# Fitting a minibinder to glucosamine 6-phosphate N-acetyltransferase

A surface that mixes oily and charged side chains poses a chemical problem: a binder must cover the nonpolar groups without stranding charges away from water. This site on glucosamine 6-phosphate N-acetyltransferase from *Allomyces macrogynus* presented an 85-residue minibinder with such a mixture. All structures and binding outcomes described here were computed, not measured.

Target sequence: MTTTSTYTCKLVTSEADLKLCFQVRHDVFVVEQKVPAENEYDEVDRASDTLHFVAIEDGTGVPLGTCRVFPATKPVHGLEKINGKVAKLGRMACTAPSRGRGVGKALCLLAHKALAERGFKAIAIHAQLDKEGFYKKLGYFRTADEVFDEEGIDHVYMANLLLLE

Starting binder: QENIEKAIKLIKRIREGNNNKEDYKELLKLLRKLLREFGIEFDFLDYFYIRLYRVYQGQDEDVDDDLKELLKRLEEKRDELKKKQ

The two are predicted to dock like this:
Amino acid sequence: MTTTSTYTCKLVTSEADLKLCFQVRHDVFVVEQKVPAENEYDEVDRASDTLHFVAIEDGTGVPLGTCRVFPATKPVHGLEKINGKVAKLGRMACTAPSRGRGVGKALCLLAHKALAERGFKAIAIHAQLDKEGFYKKLGYFRTADEVFDEEGIDHVYMANLLLLE
Amino acid sequence: QENIEKAIKLIKRIREGNNNKEDYKELLKLLRKLLREFGIEFDFLDYFYIRLYRVYQGQDEDVDDDLKELLKRLEEKRDELKKKQ
């Protein structure tokens, strides 16, 4: 056991770090999960109001995980009557070697803090059904009862409220 | 300290009147702690978050029936957990 729990999660502020996010997404979604590469990247990635987060192993600089958040531009299912800004969470990916080290949780918590500080009231995700428990332990709740299919996988509508202390 | 008991006491205070919207924020925080602690066993909480949050935001919602049901479910879970001791 040579791996430690020493990694740093940060808000991406440089092109170099953004490329690390893309590297993780490629390894996880394209290589491992076989998502067509043309579908993985989009214009949201470089929109000025998109926030990216990356987890980097201390000492080596190896990227371990990533996610992104961005403002919802259309009403979000189950949150239509919330007053104020709502964000969407997507592209949550952790590399296979990094799994089991709390990386996904750390990224989500940092993203929630950053959004709350920017005045967002809630964050939403289309969560794979088998990942519902992970998001529940972060305080996410279902916003609708239906389970829906996306690319052959069952998904659920979940959200978290971004309550300032 | 038992977050279920805190939530039960707060709901009873809200239902008795003389509450403010910050009481709803505190309730939402407690419900989030319960979901984090117990996970899917407390899925009934999902039903209540949005309407309670809208009251916190100052919207004109009548949530007394919701609070009554939420209280009932929390008391049942508290009693179930005591039996497991």

The binder approached through helices 2 and 3. Each round mutated the running best, initially the starting design.

## Round 1: Y49E

Binder Y49, in helix 3, lay against target F141. Were the binder to take on Y49E, the predicted result would be a large loss of binding. The variant could not be placed reliably and was discarded. A carboxylate probably made a poor partner for the nonpolar ring.

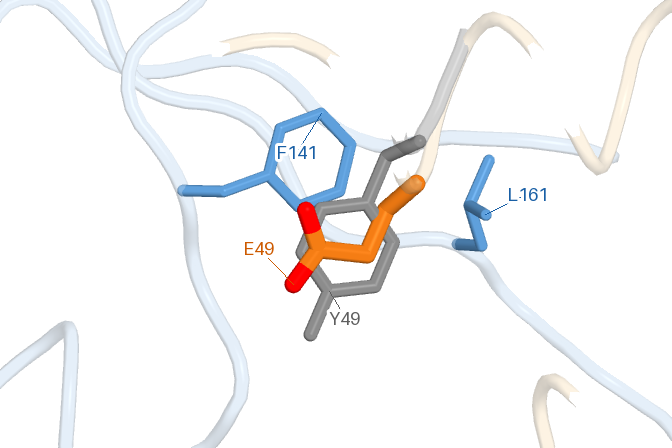
Y49E near target F141 and L161, with the old side chain gray, the new one orange and target residues blue. Dashes in these pictures mark polar contacts in a single prediction; the text follows the consensus of the predictions, so the two can differ.

## Round 2: D43S

Binder D43, in helix 3, formed a salt bridge with target K136 but sat near the negatively charged target E132. The takeaway for D43S was that predicted binding improved, and it was kept. Serine only grazed those residues. Elsewhere, binder I40 gained contact with target E132 and G133, while binder R32 left target G139. Relief of repulsion plausibly outweighed the lost bridge.

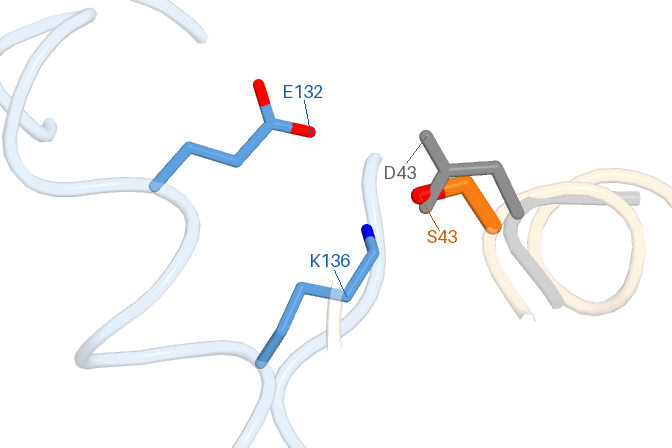
D43S beside target E132 and K136.

## Round 3: K29L/R32M/D46T

In helix 2, binder K29 brushed target L164 and E165, while binder R32 touched L164, paired with E165 and hydrogen-bonded to the target L161 backbone. In helix 3, binder D46 bridged to target K136, lay against target F141 and R142, and hydrogen-bonded to the latter's backbone.

The variant's modelled binding fell far below that of the running best, and it was dropped. No dependable bound arrangement emerged. Lost polar interactions may have mattered, but no single mutation could be blamed.

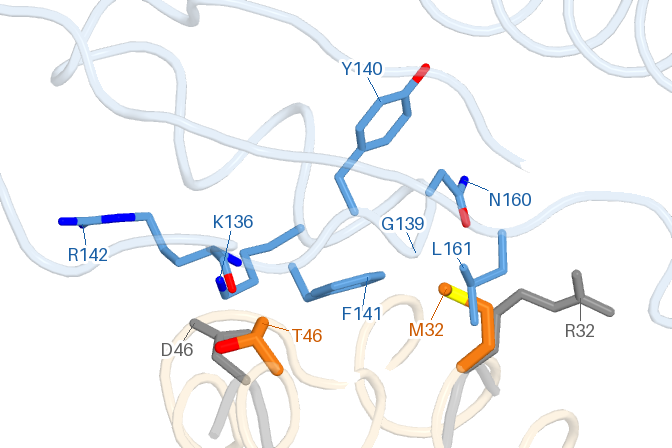
D46T and R32M laid onto the earlier design's pose, near target K136, F141, R142 and L161.

## Round 4: R54L

Binder R54, in helix 3, rested against target K81, bringing positive charges together. The R54L variant probably bound more strongly, according to the prediction, and became the running best. Leucine retained the contact, likely suiting lysine's hydrocarbon stem without repelling its tip.

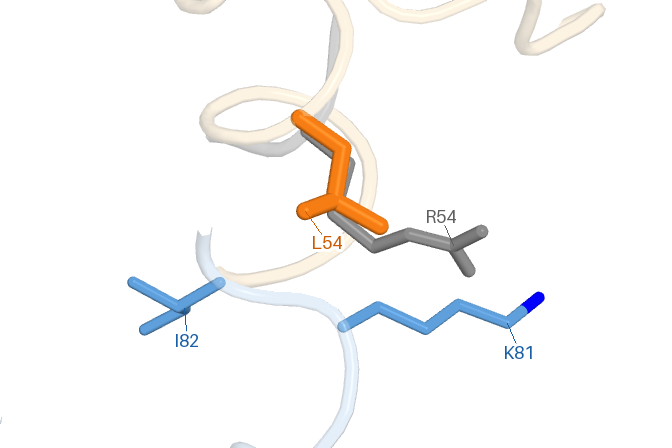
R54L beside target K81 and I82.

## Round 5: Y49M

Binder Y49 still leaned on target F141. The bottom line on Y49M was improved predicted binding, so it was carried forward. Methionine touched the same ring, so contacts alone did not explain the gain. Being flexible and, unlike glutamate, nonpolar, it may have fitted more snugly.

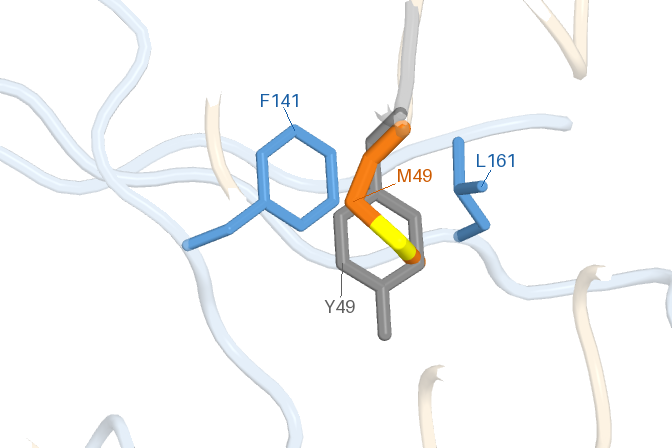
Y49M beside target F141 and L161.

## Round 6: K82R

Binder K82, in helix 4, had no lasting target contact. In the K82R variant, the computed association was about as strong as in the running best, and lysine stayed. Arginine preserved the charge and likewise found no partner.

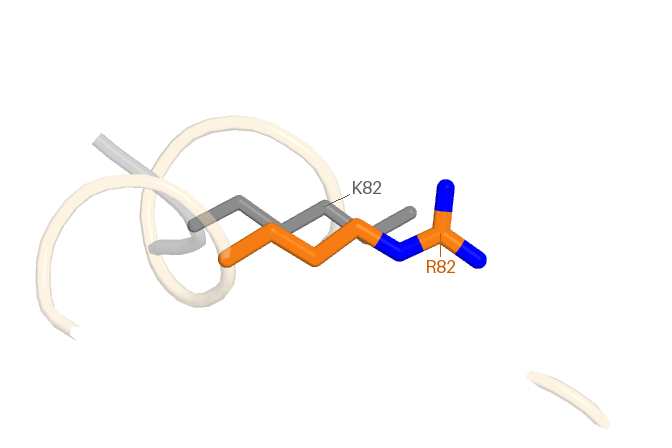
K82R, with no target residue close enough to draw.

## Round 7: K29V/R32I/K33Y

Along helix 2, binder K29 and R32 touched target L164, whereas binder K33 had no steady partner. R32 also engaged target G139, E165 and the L161 backbone. Were the binder to adopt K29V/R32I/K33Y, the expected result would be better binding. All three were kept.

Each new side chain met target L164. Binder I32 also reached target L163, as did binder L28 and Y53, although these two and binder K25 lost contact with L164. Binder Y47 gained a hydrogen bond to target D145. A hydrophobic cluster around the target's leucines plausibly repaid the lost polar bonds, with credit belonging to the set.

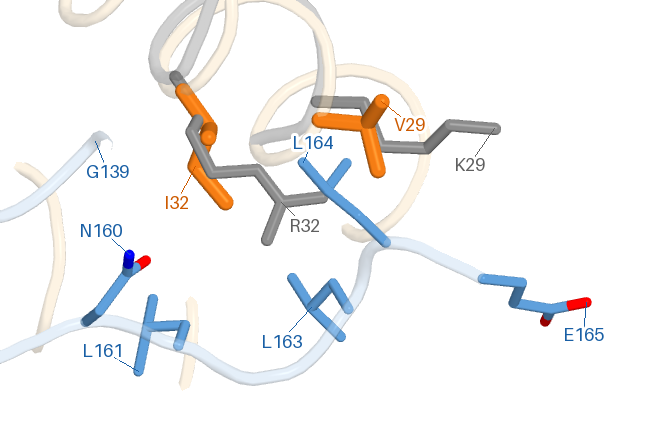
R32I and K29V near target L161, L163, L164 and E165.

## Round 8: D46E

Binder D46 held target K136, F141 and R142, despite the like charge of nearby target E132. The takeaway for D46E was that predicted binding deteriorated sharply, so aspartate remained. Glutamate kept the same contacts, but binder Y47 lost its hydrogen bond to target D145. The extra methylene may have strained the fit, though the contacts hardly explained so large a loss.

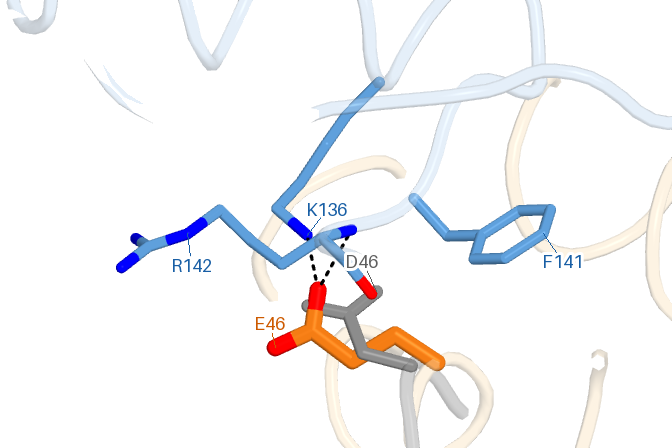
D46E beside target K136, F141 and R142.

## Round 9: L35Y

Binder L35, in helix 2, sat against target G139. The L35Y variant's computed binding greatly underperformed the running best, and it was set aside. Its position on the target was uncertain. The larger ring may have been hard to accommodate with the surrounding binder residues unchanged.

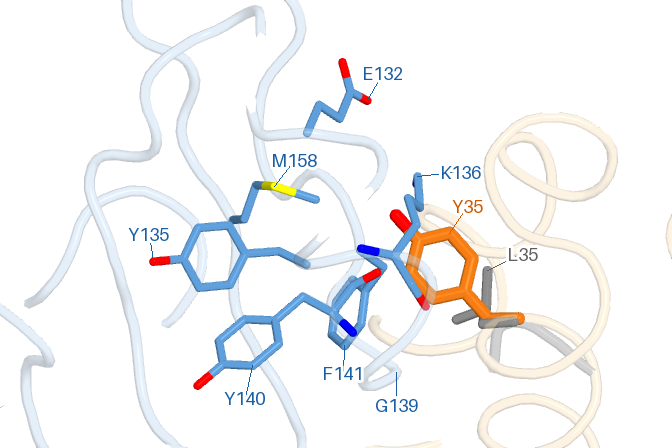
L35Y laid onto the earlier design's pose, near target K136, G139 and F141.

## Round 10: G39Q

Binder G39, in the loop between helices 2 and 3, skimmed target K136 and K137. The G39Q variant was predicted to bind less strongly and was not kept. Glutamine pressed against both lysines, and binder L35 reached target F141. However, binder L28 and I32 lost target L163, and binder Y33 lost target L164. Glycine's backbone freedom may have helped seat helix 2.

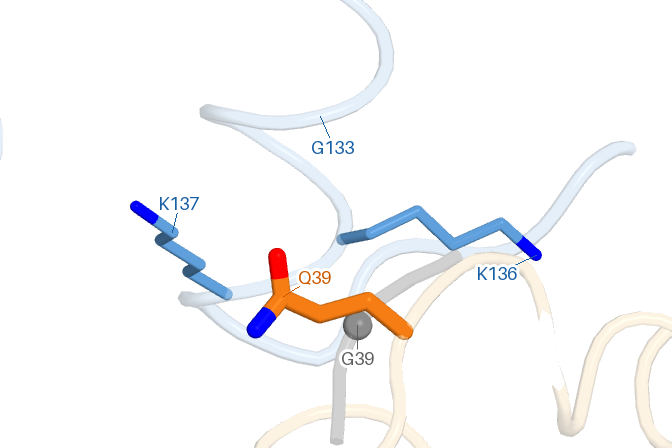
G39Q beside target G133, K136 and K137.

## Round 11: F38Y

Binder F38, in helix 2, scarcely reached target K137. The bottom line on F38Y was essentially unaffected predicted binding, so phenylalanine stayed. Tyrosine made the same glancing contact, its hydroxyl apparently adding little.

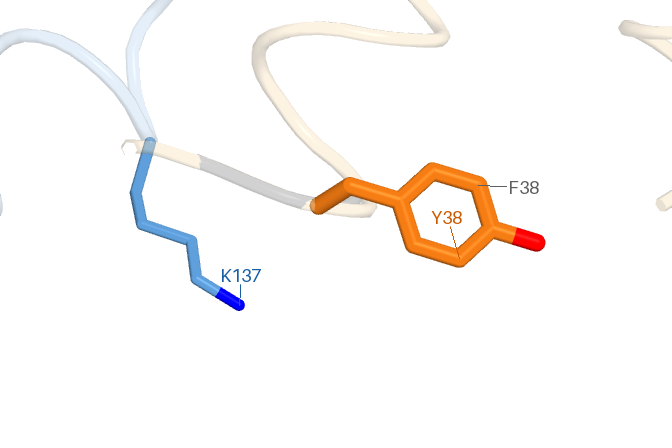
F38Y beside target K137.

## Round 12: N19G/L35Y/I40T

Binder loop residue N19 had no steady target partner, binder L35 touched target G139, and binder I40, in helix 3, covered target E132, G133 and K136. In this variant, the modelled association was far weaker than in the running best, and it was rejected. No reliable placement was found. The result resembled that of L35Y alone, but the individual effects could not be separated.

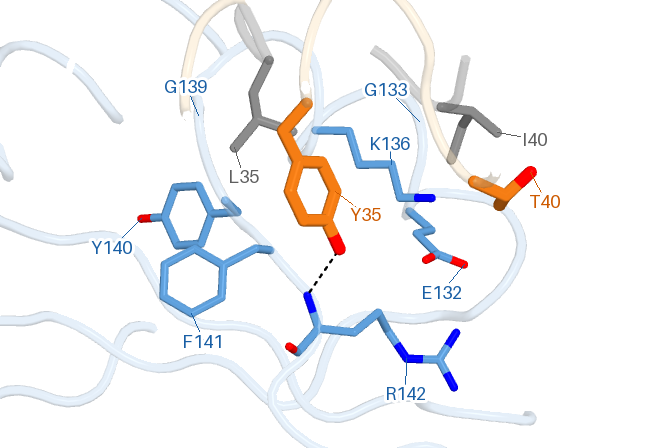
L35Y and I40T near target E132, G133, K136 and G139.

## Round 13: E61V

Binder E61, in a loop, lightly touched target K81. Were the binder to take on E61V, the predicted result would be little change in binding, and it was not adopted. Valine made no lasting contact, suggesting that the marginal charge pairing had contributed little.

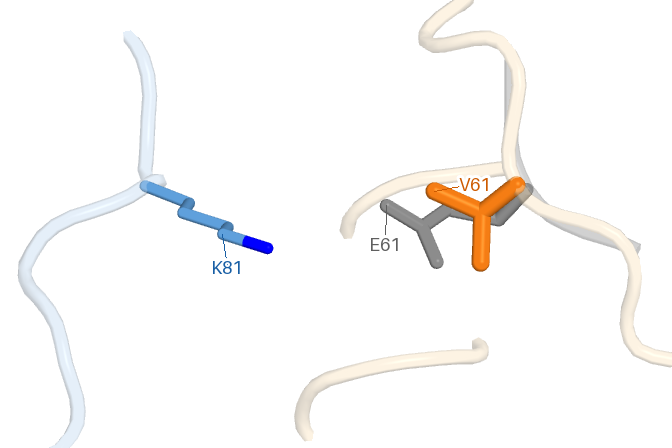
E61V near target K81.

## Round 14: R78Q

Binder R78, in helix 4, lay outside the interface. The takeaway for R78Q was that computed binding held steady, and arginine remained. Glutamine also stayed clear of the target, so this charge seemed dispensable.

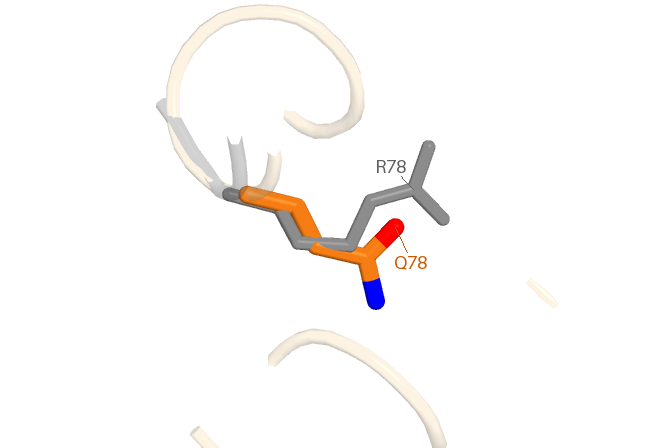
R78Q, with no target residue close enough to draw.

## Round 15: L10A

Binder L10, in helix 1, made no persistent target contact. The L10A variant's predicted binding paralleled that of the running best, which was retained. Alanine made none either, probably explaining the indifference to side-chain size.

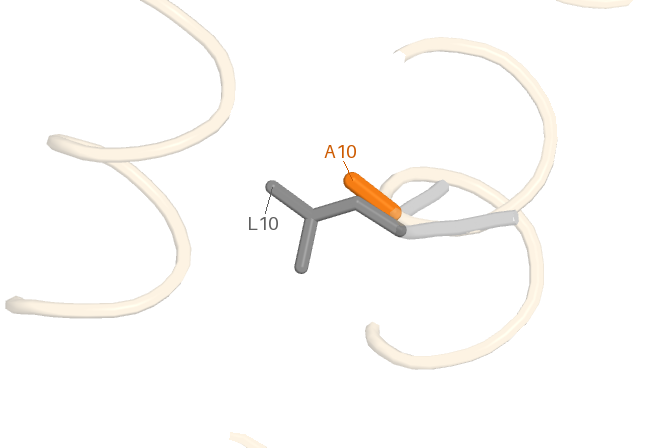
L10A, with no target residue near enough to show.

## Round 16: L35Y/I40T/Y47P

Binder L35 met target G139, binder I40 covered target E132, G133 and K136, and binder Y47, in helix 3, hydrogen-bonded to target D145. The variant probably bound about as strongly, by prediction, and the running best stood.

Binder Y35 now touched target K136, G139 and F141, while binder T40 kept only K136. Binder P47 had no steady partner, and binder S43 gained a hydrogen bond to K136. Proline may have reshaped helix 3 to admit the tyrosine, but it was never tested alone.

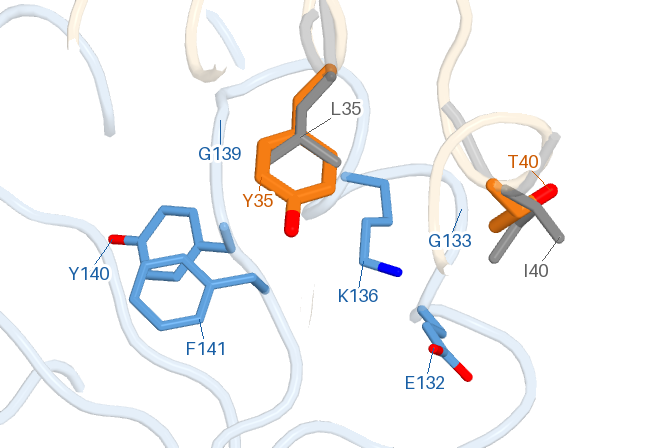
L35Y and I40T near target E132, K136, G139 and F141.

## The design carrying K29V/R32I/K33Y/D43S/Y49M/R54L

The overall best emerged in round 7 and was predicted to bind far better than the starting design, with a confidently modelled interface.

Final binder: QENIEKAIKLIKRIREGNNNKEDYKELLVLLIYLLREFGIEFSFLDYFMIRLYLVYQGQDEDVDDDLKELLKRLEEKRDELKKKQ

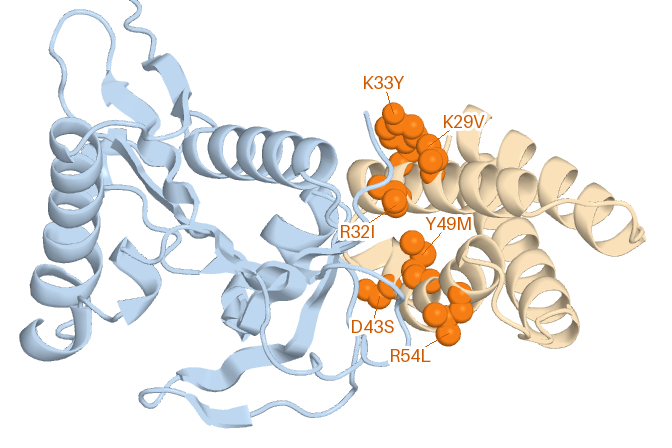
The whole final complex, with the target pale blue, the binder pale orange and side chains that differ from the start as orange spheres.

The predictions favored hydrophobic coverage from both contacting helices. In helix 2, binder L28, V29, I32 and Y33 gathered around target L163 and L164. In helix 3, binder M49, I50, Y53 and L54 covered target F141, L161, L79, I82 and K81. Beside these patches, they favored aspartate over glutamate at binder position 46, engaging target K136 and the R142 backbone, along with neutral serine at binder position 43 and glycine at 39.

On the binder, the predictions argued against glutamate at 49, a negative charge at 43, a positive charge at 54, and tyrosine in place of leucine at 35 unless accompanied by compensating changes. Single mutations outside the interface offered no predicted gain.